# Reading an antibody interface on an HMA domain

The most distinctive residue of this site is a histidine lodged between two cysteines, in a short, exposed stretch of the target, an HMA domain-containing protein (the sequence may be just one domain of it). In many HMA domains, a pair of cysteines spaced like this binds metal ions. The binder is an antibody Fv, a heavy and a light variable domain, marked H: and L: below.

Target sequence: MYEFNIQNMTCGHCKGTVEKAIKAADPAAVATVDLASKSATVETTLDPAIIGKAIQDAGYPVSYTTR

Starting binder: VH: QVQLPESGPRLVKPSETLSLTCSVSGESISSSNAFWTWIRQHPGKGLEWIGNINSAGYTFYSPSLKTRLTISIDTSKNQFYLRLNSATAADTAVYYCARAGIYKISASSEAYIMDVWGQGTTVTVSS VL: DIVMTQSPLSLPVTPGEPASISCRSSQSLVDSDGNTYLDWYLQKPGQSPQLLIYLVSNRASGVPDRFSGSGSGTYFTLKISRVEAEDVGVYYCMQSSTDYDTFGQGTKVEIK

Structure prediction before any mutation:
Amino acid sequence: MYEFNIQNMTCGHCKGTVEKAIKAADPAAVATVDLASKSATVETTLDPAIIGKAIQDAGYPVSYTTR
Amino acid sequence: QVQLPESGPRLVKPSETLSLTCSVSGESISSSNAFWTWIRQHPGKGLEWIGNINSAGYTFYSPSLKTRLTISIDTSKNQFYLRLNSATAADTAVYYCARAGIYKISASSEAYIMDVWGQGTTVTVSS
Amino acid sequence: DIVMTQSPLSLPVTPGEPASISCRSSQSLVDSDGNTYLDWYLQKPGQSPQLLIYLVSNRASGVPDRFSGSGSGTYFTLKISRVEAEDVGVYYCMQSSTDYDTFGQGTKVEIK
Repeated sequence: MYEFNIQNMTCGHCKGTVEKAIKAADPAAVATVDLASKSATVETTLDPAIIGKAIQDAGYPVSYTTR
Repeated sequence: QVQLPESGPRLVKPSETLSLTCSVSGESISSSNAFWTWIRQHPGKGLEWIGNINSAGYTFYSPSLKTRLTISIDTSKNQFYLRLNSATAADTAVYYCARAGIYKISASSEAYIMDVWGQGTTVTVSS
Repeated sequence: DIVMTQSPLSLPVTPGEPASISCRSSQSLVDSDGNTYLDWYLQKPGQSPQLLIYLVSNRASGVPDRFSGSGSGTYFTLKISRVEAEDVGVYYCMQSSTDYDTFGQGTKVEIK
């Protein structure tokens, strides 16, 4: 499980974009995206860098940590 | 100054596809963190949000139009597009494009704002 | 789907008098970040819509002090303390709390 810290995610459309980007990168992922903390918690078997790149490519600067 | 002129056919026959272009000038569609938006207004009626697209191609559609609706973007032409299949007289409206941007209003608070609107283009669906 | 309901739909006013428009949402517009995603737009006759109020109560640049917004959760009010002739047009509330936006039906403000 990884925690992604996502910049500029401030609206329902922003949250929806991040959710779609995570799902496109890993359809099997389980993600919880939270506007208050500007973060996503993602359960994935993929390298988290792949998820991070997908979020970045969707327009949202991002970093992550292992949780 | 950012401007958003709409263009496309003013008359569409029933059952055909309604297609519109929004041409963005004054900024690059690919360099802004914005949602490029379509809104319409039926004669004598209120505004109806249709949908939007960001520069990465992620779309969001009105639940009521979703099954007939495609919004697309061409960053090399600085344009985004509306296609509404199977047009009926109920699709007769003024169509606006708009920019919905994310703006800082304080150090910890940001707002989603439709701050730039096109002039609108009237599309009539009639035989 | 979130439904936005405005009242009244038509509001004839006399210049100098106050006006009040209400907007109700079918569910809370408050997100976990504490923001309430309710905006007000004005469409003057023959013009494109323009932002008036964002996040319930914040006036957009150039909007006079006579305009104020308030409310919480599912019920919101736009007030004009003293209506002027230039304030005629259709006022819309809008929600942006989800991944789709929803306008209210509009309230037509006109001089009686």

Residues are numbered sequentially along each chain shown, not by an antibody scheme. All the complexes and comparisons here are computed by a structure prediction model, and no experiment has tested them.

The histidine is target His13, between Cys11 and Cys14. In the starting design, H:Phe35, H:Trp49, H:Phe60 and H:Tyr112 all pack against it, while H:Asn52 and L:Asp101 hydrogen-bond to it. Around this centre, H:Tyr58 covers a helical patch with Lys20 and Ala58, and the light chain reaches toward Thr10, Leu35 and Ala36. Each trial changes the reference, meaning the best design so far, which at first is the starting design.

## Trial 1: glycine in place of H:Tyr58

H:Tyr58 sits in CDR-H2 and packs on target Thr17, Lys20, Ala21 and Ala58. The mutation to glycine removes the whole side chain.

The variant is predicted to bind more weakly, and the reference is unchanged. The model gives no trustworthy placement for the new residue, so its contacts cannot be read. The likely reason is size: glycine has nothing with which to cover the patch that the tyrosine ring fills.

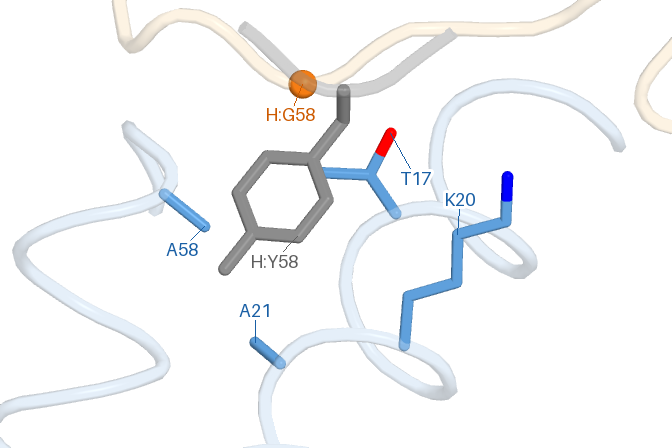
Glycine in place of H:Tyr58, with target Thr17, Lys20, Ala21 and Ala58; the old side chain is gray, the new one orange and the target blue. Dashes in these pictures mark polar contacts in a single prediction; some don't hold up in repeat predictions, and the text doesn't count them.

## Trial 2: aspartate in place of L:Ser32

L:Ser32, in CDR-L1, hydrogen-bonds to target Asp34. The mutation puts a negative charge beside that acid, with target Lys15 also in reach.

Predicted affinity is about the same, so the starting design remains the reference. The aspartate forms a salt bridge with Lys15 and packs on Leu35, but lies close to the like charge of Asp34. Attraction and repulsion may roughly cancel. Elsewhere, H:Ile102 now packs on Cys11.

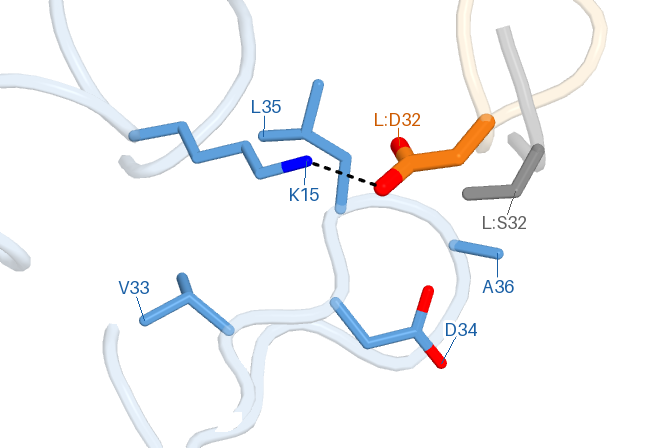
Aspartate in place of L:Ser32, with target Lys15, Val33, Asp34, Leu35 and Ala36.

## Trial 3: phenylalanine in place of L:Tyr100

L:Tyr100 is in CDR-L3, at the margin of the interface, where it makes only slight contact with target His13. Phenylalanine keeps the ring and drops the hydroxyl.

The model sees no real difference, and the reference stays put. The new ring grazes His13 much as the old one did, and H:Ile102 picks up packing on Asn8. The hydroxyl probably contributes little here.

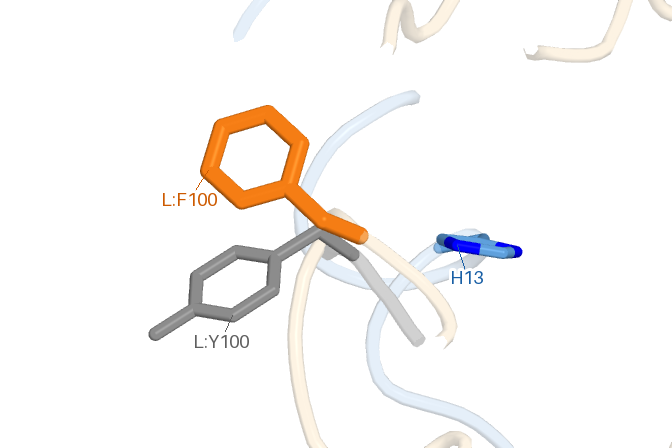
Phenylalanine in place of L:Tyr100, with target His13.

## Trial 4: alanine in place of H:Thr59, isoleucine in place of H:Phe60 and of L:Tyr37

Three mutations arrive together. The backbone of H:Thr59 hydrogen-bonds to target Lys20. Its neighbour H:Phe60 packs on His13, Gly16, Thr17 and Lys20. In CDR-L1, the side chain of L:Tyr37 hydrogen-bonds to the backbone of Thr10.

This variant is far less likely to bind, by the model, and is not carried forward. None of the three new residues is placed reliably. One plausible contribution is polarity, since isoleucine at L:37 cannot make the side-chain hydrogen bond to Thr10, but the trial cannot divide the loss among the three.

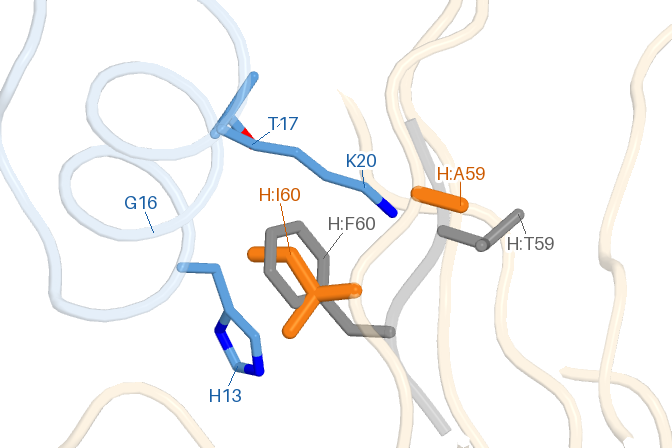
Isoleucine in place of H:Phe60 and alanine in place of H:Thr59, with target His13, Gly16, Thr17 and Lys20.

## Trial 5: histidine in place of H:Phe35, phenylalanine in place of H:Tyr112, aspartate in place of L:Tyr37

H:Phe35, in CDR-H1, packs on target His13 and Cys14. H:Tyr112, in CDR-H3, packs on Cys11 and His13 and also hydrogen-bonds to His13. L:Tyr37 again holds the backbone of Thr10.

Predicted affinity is lower, and the starting design is still the reference. The contacts of the new residues are too uncertain to interpret. Phenylalanine at H:112 lacks the hydroxyl, so losing the hydrogen bond to His13 may be part of the cost; the other two mutations could matter as much.

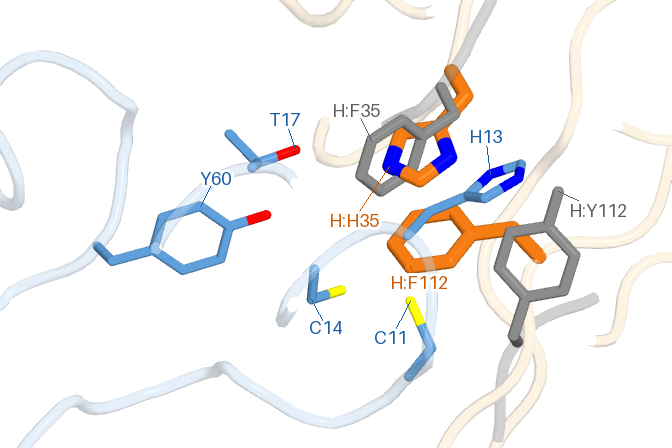
Histidine in place of H:Phe35 and phenylalanine in place of H:Tyr112, with target Cys11, His13, Cys14, Thr17 and Tyr60.

## Trial 6: arginine in place of H:Phe60

Here H:Phe60 changes alone. Its ring packs on target His13, Gly16, Thr17 and Lys20, and a long, positively charged side chain takes its place.

The variant is predicted to bind much more weakly, leaving the reference as it was. The model offers no dependable position for the arginine. Charge is the likeliest problem, because the old ring lay against Lys20, which is also positive.

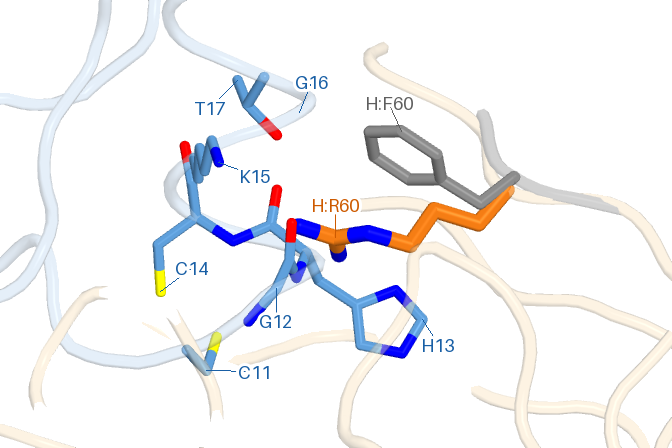
Arginine in place of H:Phe60, laid onto the earlier design's pose, with target Cys11, Gly12, His13, Cys14, Lys15, Gly16 and Thr17.

## Trial 7: serine in place of H:Phe60, leucine in place of H:Glu110, asparagine in place of L:Asp101

H:Phe60 has the packing just described. H:Glu110, in CDR-H3, packs on target Thr10, and L:Asp101, in CDR-L3, both packs on His13 and hydrogen-bonds to it. The mutations shrink the first residue and remove the charge from the other two.

By the model, binding becomes far less likely, so this design is set aside. No new contact can be read with confidence. Losing two negative charges and a large ring may hurt, but the three effects cannot be separated.

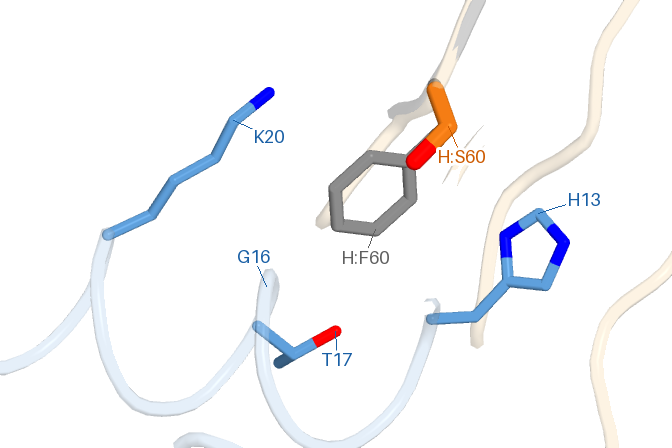
Serine in place of H:Phe60, laid onto the earlier design's pose, with target His13, Gly16, Thr17 and Lys20.

## Trial 8: phenylalanine in place of H:Asn52, lysine in place of H:Tyr58, tryptophan in place of H:Tyr112

H:Asn52 hydrogen-bonds to target His13. H:Tyr58 covers Thr17, Lys20, Ala21 and Ala58. H:Tyr112 packs on Cys11 and His13, with a hydrogen bond to the latter.

Predicted affinity falls far below that of the reference, which is kept. Where the new side chains settle is unclear. Lysine at H:58 brings a positive charge toward Lys20, a likely penalty, though its share of the loss is unknown.

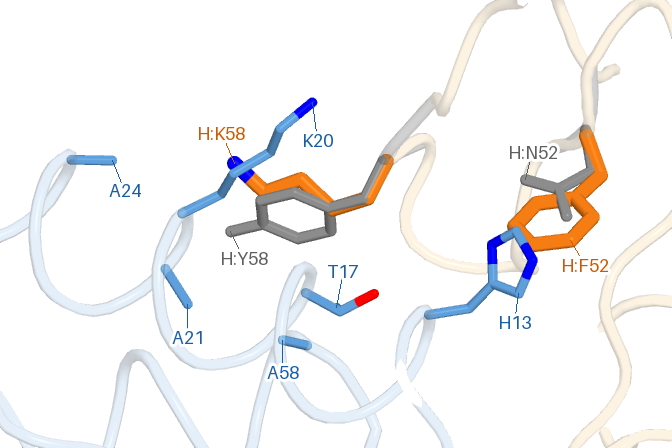
Lysine in place of H:Tyr58 and phenylalanine in place of H:Asn52, laid onto the earlier design's pose, with target His13, Thr17, Lys20, Ala21, Ala24 and Ala58.

## Trial 9: aspartate in place of H:Phe60

Position H:60 changes alone once more. The ring that packs on target His13, Gly16, Thr17 and Lys20 gives way to a small, negatively charged side chain.

This design is predicted to bind more tightly and becomes the new reference. The aspartate forms a salt bridge with Lys20, and both packs on and hydrogen-bonds to His13. Packing on Gly16 and Thr17 goes, as does a backbone hydrogen bond from L:Asp99 to His13. Opposite charge probably makes up for the lost surface.

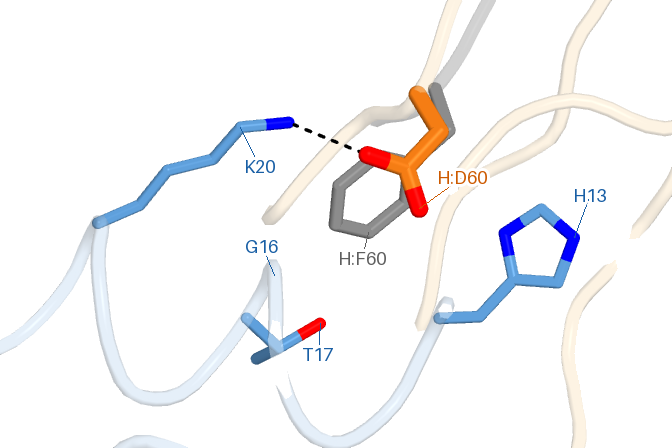
Aspartate in place of H:Phe60, with target His13, Gly16, Thr17 and Lys20.

## Trial 10: proline in place of H:Ile102

In the new reference, H:Ile102, in CDR-H3, packs on target Cys11 and Cys14.

The two designs come out about level, and the reference does not change. Proline makes no lasting contact with the target. H:Tyr112 shifts its attention, gaining packing on Cys14 but losing both its packing on His13 and its hydrogen bond there. On contacts alone one might expect a loss, so they do not fully explain the result.

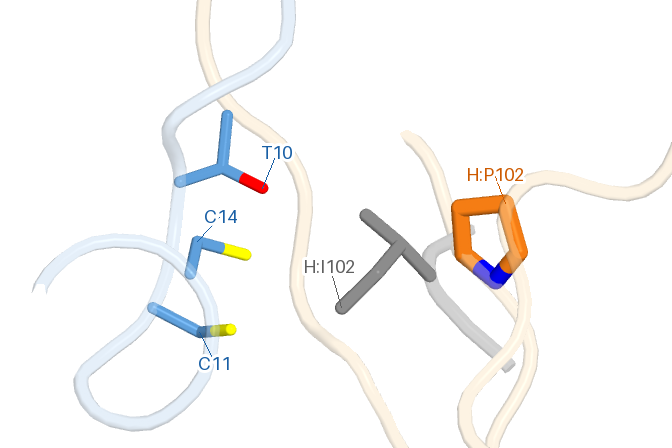
Proline in place of H:Ile102, with target Thr10, Cys11 and Cys14.

## Trial 11: glutamine in place of L:Tyr37

The side chain of L:Tyr37 hydrogen-bonds to the backbone of target Thr10. Glutamine is also polar and uncharged, but has no ring.

Predicted affinity is higher, and this design is the reference from here on. Glutamine keeps the hydrogen bond to Thr10. Two more appear elsewhere: from the side chain of H:Asn33 to the backbone of Gly59, and between the backbones of L:Ser96 and Gly12. The gain may come from these, since the direct contact is of the same kind as before.

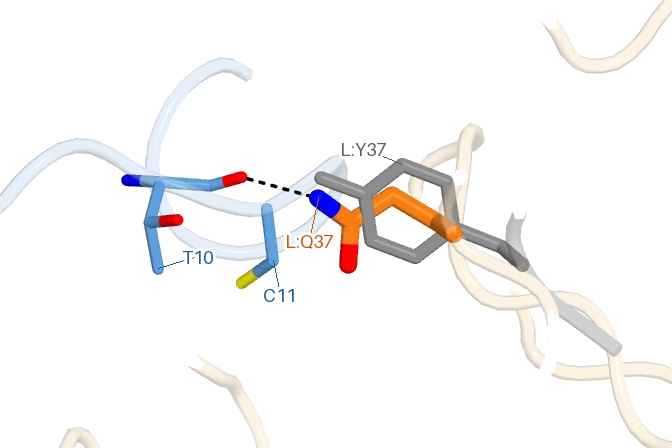
Glutamine in place of L:Tyr37, with target Thr10 and Cys11.

## Trial 12: threonine in place of H:Tyr103, glutamate in place of L:Asp99, glutamine in place of L:Tyr100

H:Tyr103, in CDR-H3, has no lasting contact with the target. In CDR-L3, L:Asp99 lies lightly against target Gly12 and His13, and L:Tyr100 only brushes His13.

The model favors the triple mutant, which replaces the reference. The longer glutamate packs on Gly16, though near the like charge of Glu19. Threonine still touches nothing steadily, and glutamine grazes His13 as tyrosine did. Greater reach at L:99 is a possible reason, but no trial isolates it.

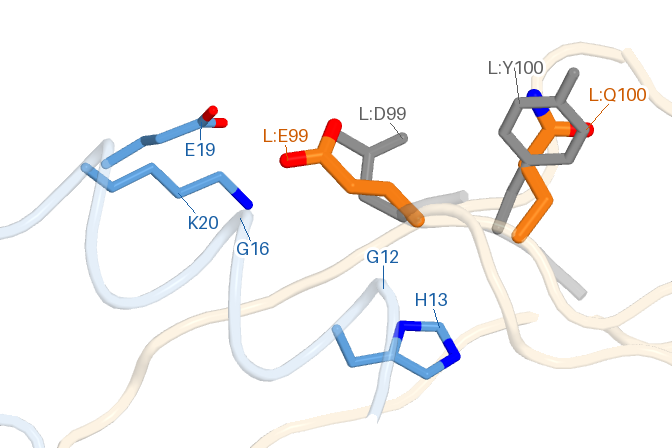
Glutamate in place of L:Asp99 and glutamine in place of L:Tyr100, with target Gly12, His13, Gly16, Glu19 and Lys20.

## Trial 13: proline in place of H:Ile102

This mutation has been seen before, now in a different setting. In the current reference, H:Ile102 packs on target Asn8.

This time the variant is less likely to bind, by the model, and the reference holds. Proline again lacks a steady contact. H:Glu110 also loses its packing on Thr10 and its salt bridge with Lys38. Losing that pairing of opposite charges is a likely reason, and it shows that a mutation's effect can depend on the design around it.

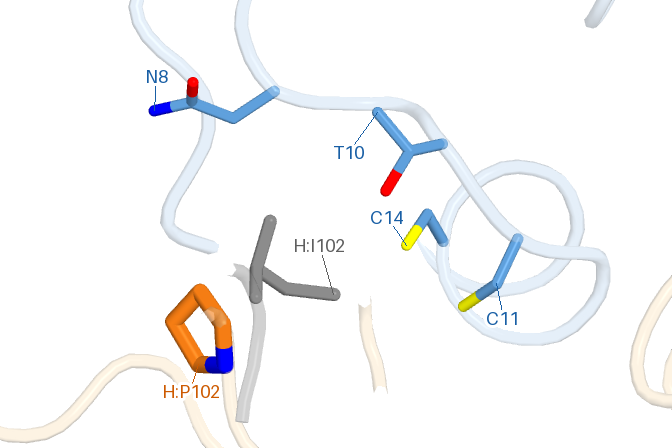
Proline in place of H:Ile102, with target Asn8, Thr10, Cys11 and Cys14.

## Trial 14: methionine in place of L:Asp33

L:Asp33, in CDR-L1, has no lasting contact in the current reference. Methionine swaps its charge for a longer, greasy side chain.

The predicted loss of affinity is large, and the mutation is dropped. Methionine does pack on target Ala36, while H:Glu110 loses its packing on Asn8. These small changes do not account for so large a drop.

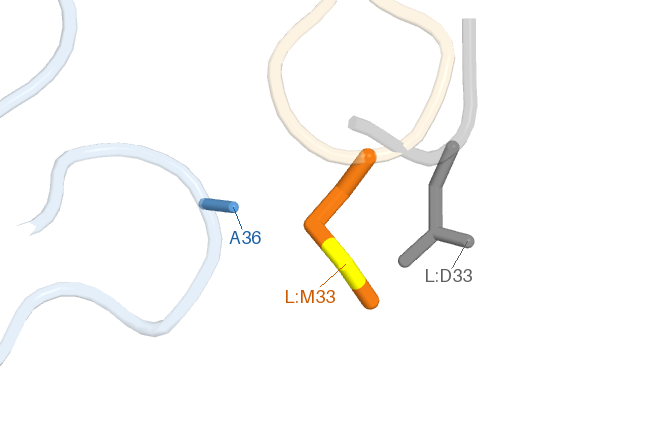
Methionine in place of L:Asp33, with target Ala36.

## Trial 15: proline in place of H:Thr59

H:Thr59 meets the target through its backbone, which hydrogen-bonds to Lys20.

The variant is predicted to bind more weakly, so the reference stands. Yet proline keeps that hydrogen bond, H:Asn33 gains packing on Tyr60, and H:Phe35 gains packing on Cys11. The contacts leave the result unexplained.

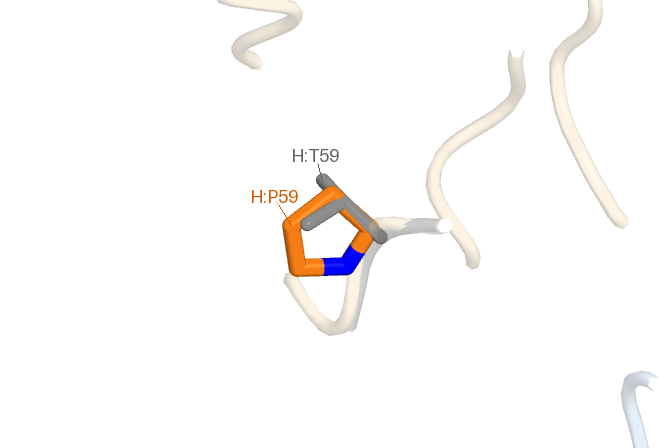
Proline in place of H:Thr59, with no target residue close enough to be drawn.

## The best design

The overall best is the design from Trial 12, predicted to bind far more tightly than the start. It carries aspartate at H:60, threonine at H:103, glutamine at L:37 and L:100, and glutamate at L:99.

Final binder: VH: QVQLPESGPRLVKPSETLSLTCSVSGESISSSNAFWTWIRQHPGKGLEWIGNINSAGYTDYSPSLKTRLTISIDTSKNQFYLRLNSATAADTAVYYCARAGITKISASSEAYIMDVWGQGTTVTVSS VL: DIVMTQSPLSLPVTPGEPASISCRSSQSLVDSDGNTQLDWYLQKPGQSPQLLIYLVSNRASGVPDRFSGSGSGTYFTLKISRVEAEDVGVYYCMQSSTEQDTFGQGTKVEIK

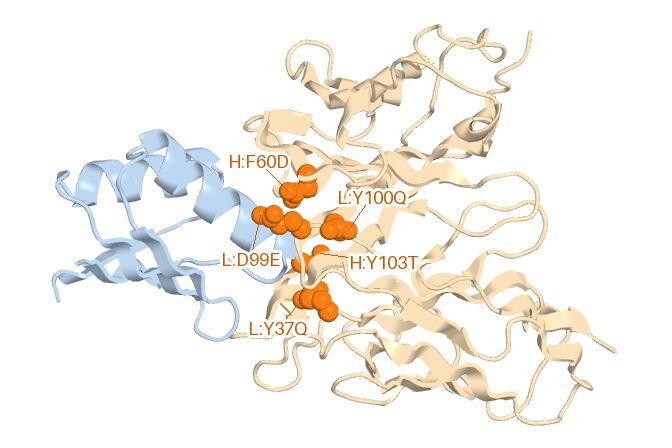
The whole final complex, with the target pale blue, the binder pale orange, and the side chains that differ from the start shown as orange spheres.

## What this target wants from a binder

The predictions favor a binder built around His13. In the final model, H:Phe35, H:Trp49 and H:Tyr112 supply aromatic packing there, while H:Asn52, H:Asp60 and L:Asp101 add polar contacts. Replacing H:Phe35, H:Asn52, H:Tyr112 or L:Asp101 came with a loss each time, but always alongside other mutations, so their separate worth is unproven.

Lys20 gives the clearest lesson. At H:60, aspartate alone helps and arginine alone hurts badly, which favors a negative charge and warns against a positive one. Isoleucine and serine fared badly there too, but in company. Next door, H:58 appears to want a broad side chain such as tyrosine, since glycine alone is worse; lysine failed only within a group.

At L:37, a neutral, polar side chain that can reach the backbone of Thr10 looks best. Glutamine beats tyrosine, while isoleucine and aspartate appeared only in losing combinations. H:Glu110 is worth keeping for its salt bridge with Lys38, although no trial changes it alone.

Some positions call for caution. Proline at H:102 is tolerated in one setting and costly in another, proline at H:59 is unfavorable, and methionine at L:33 is strongly so, even with an added contact. At the margin, L:Tyr100 tolerates phenylalanine, and the glutamate at L:99 has only its group's success behind it. Overall, the model rewards matching the charge and polarity of this site more reliably than adding greasy surface.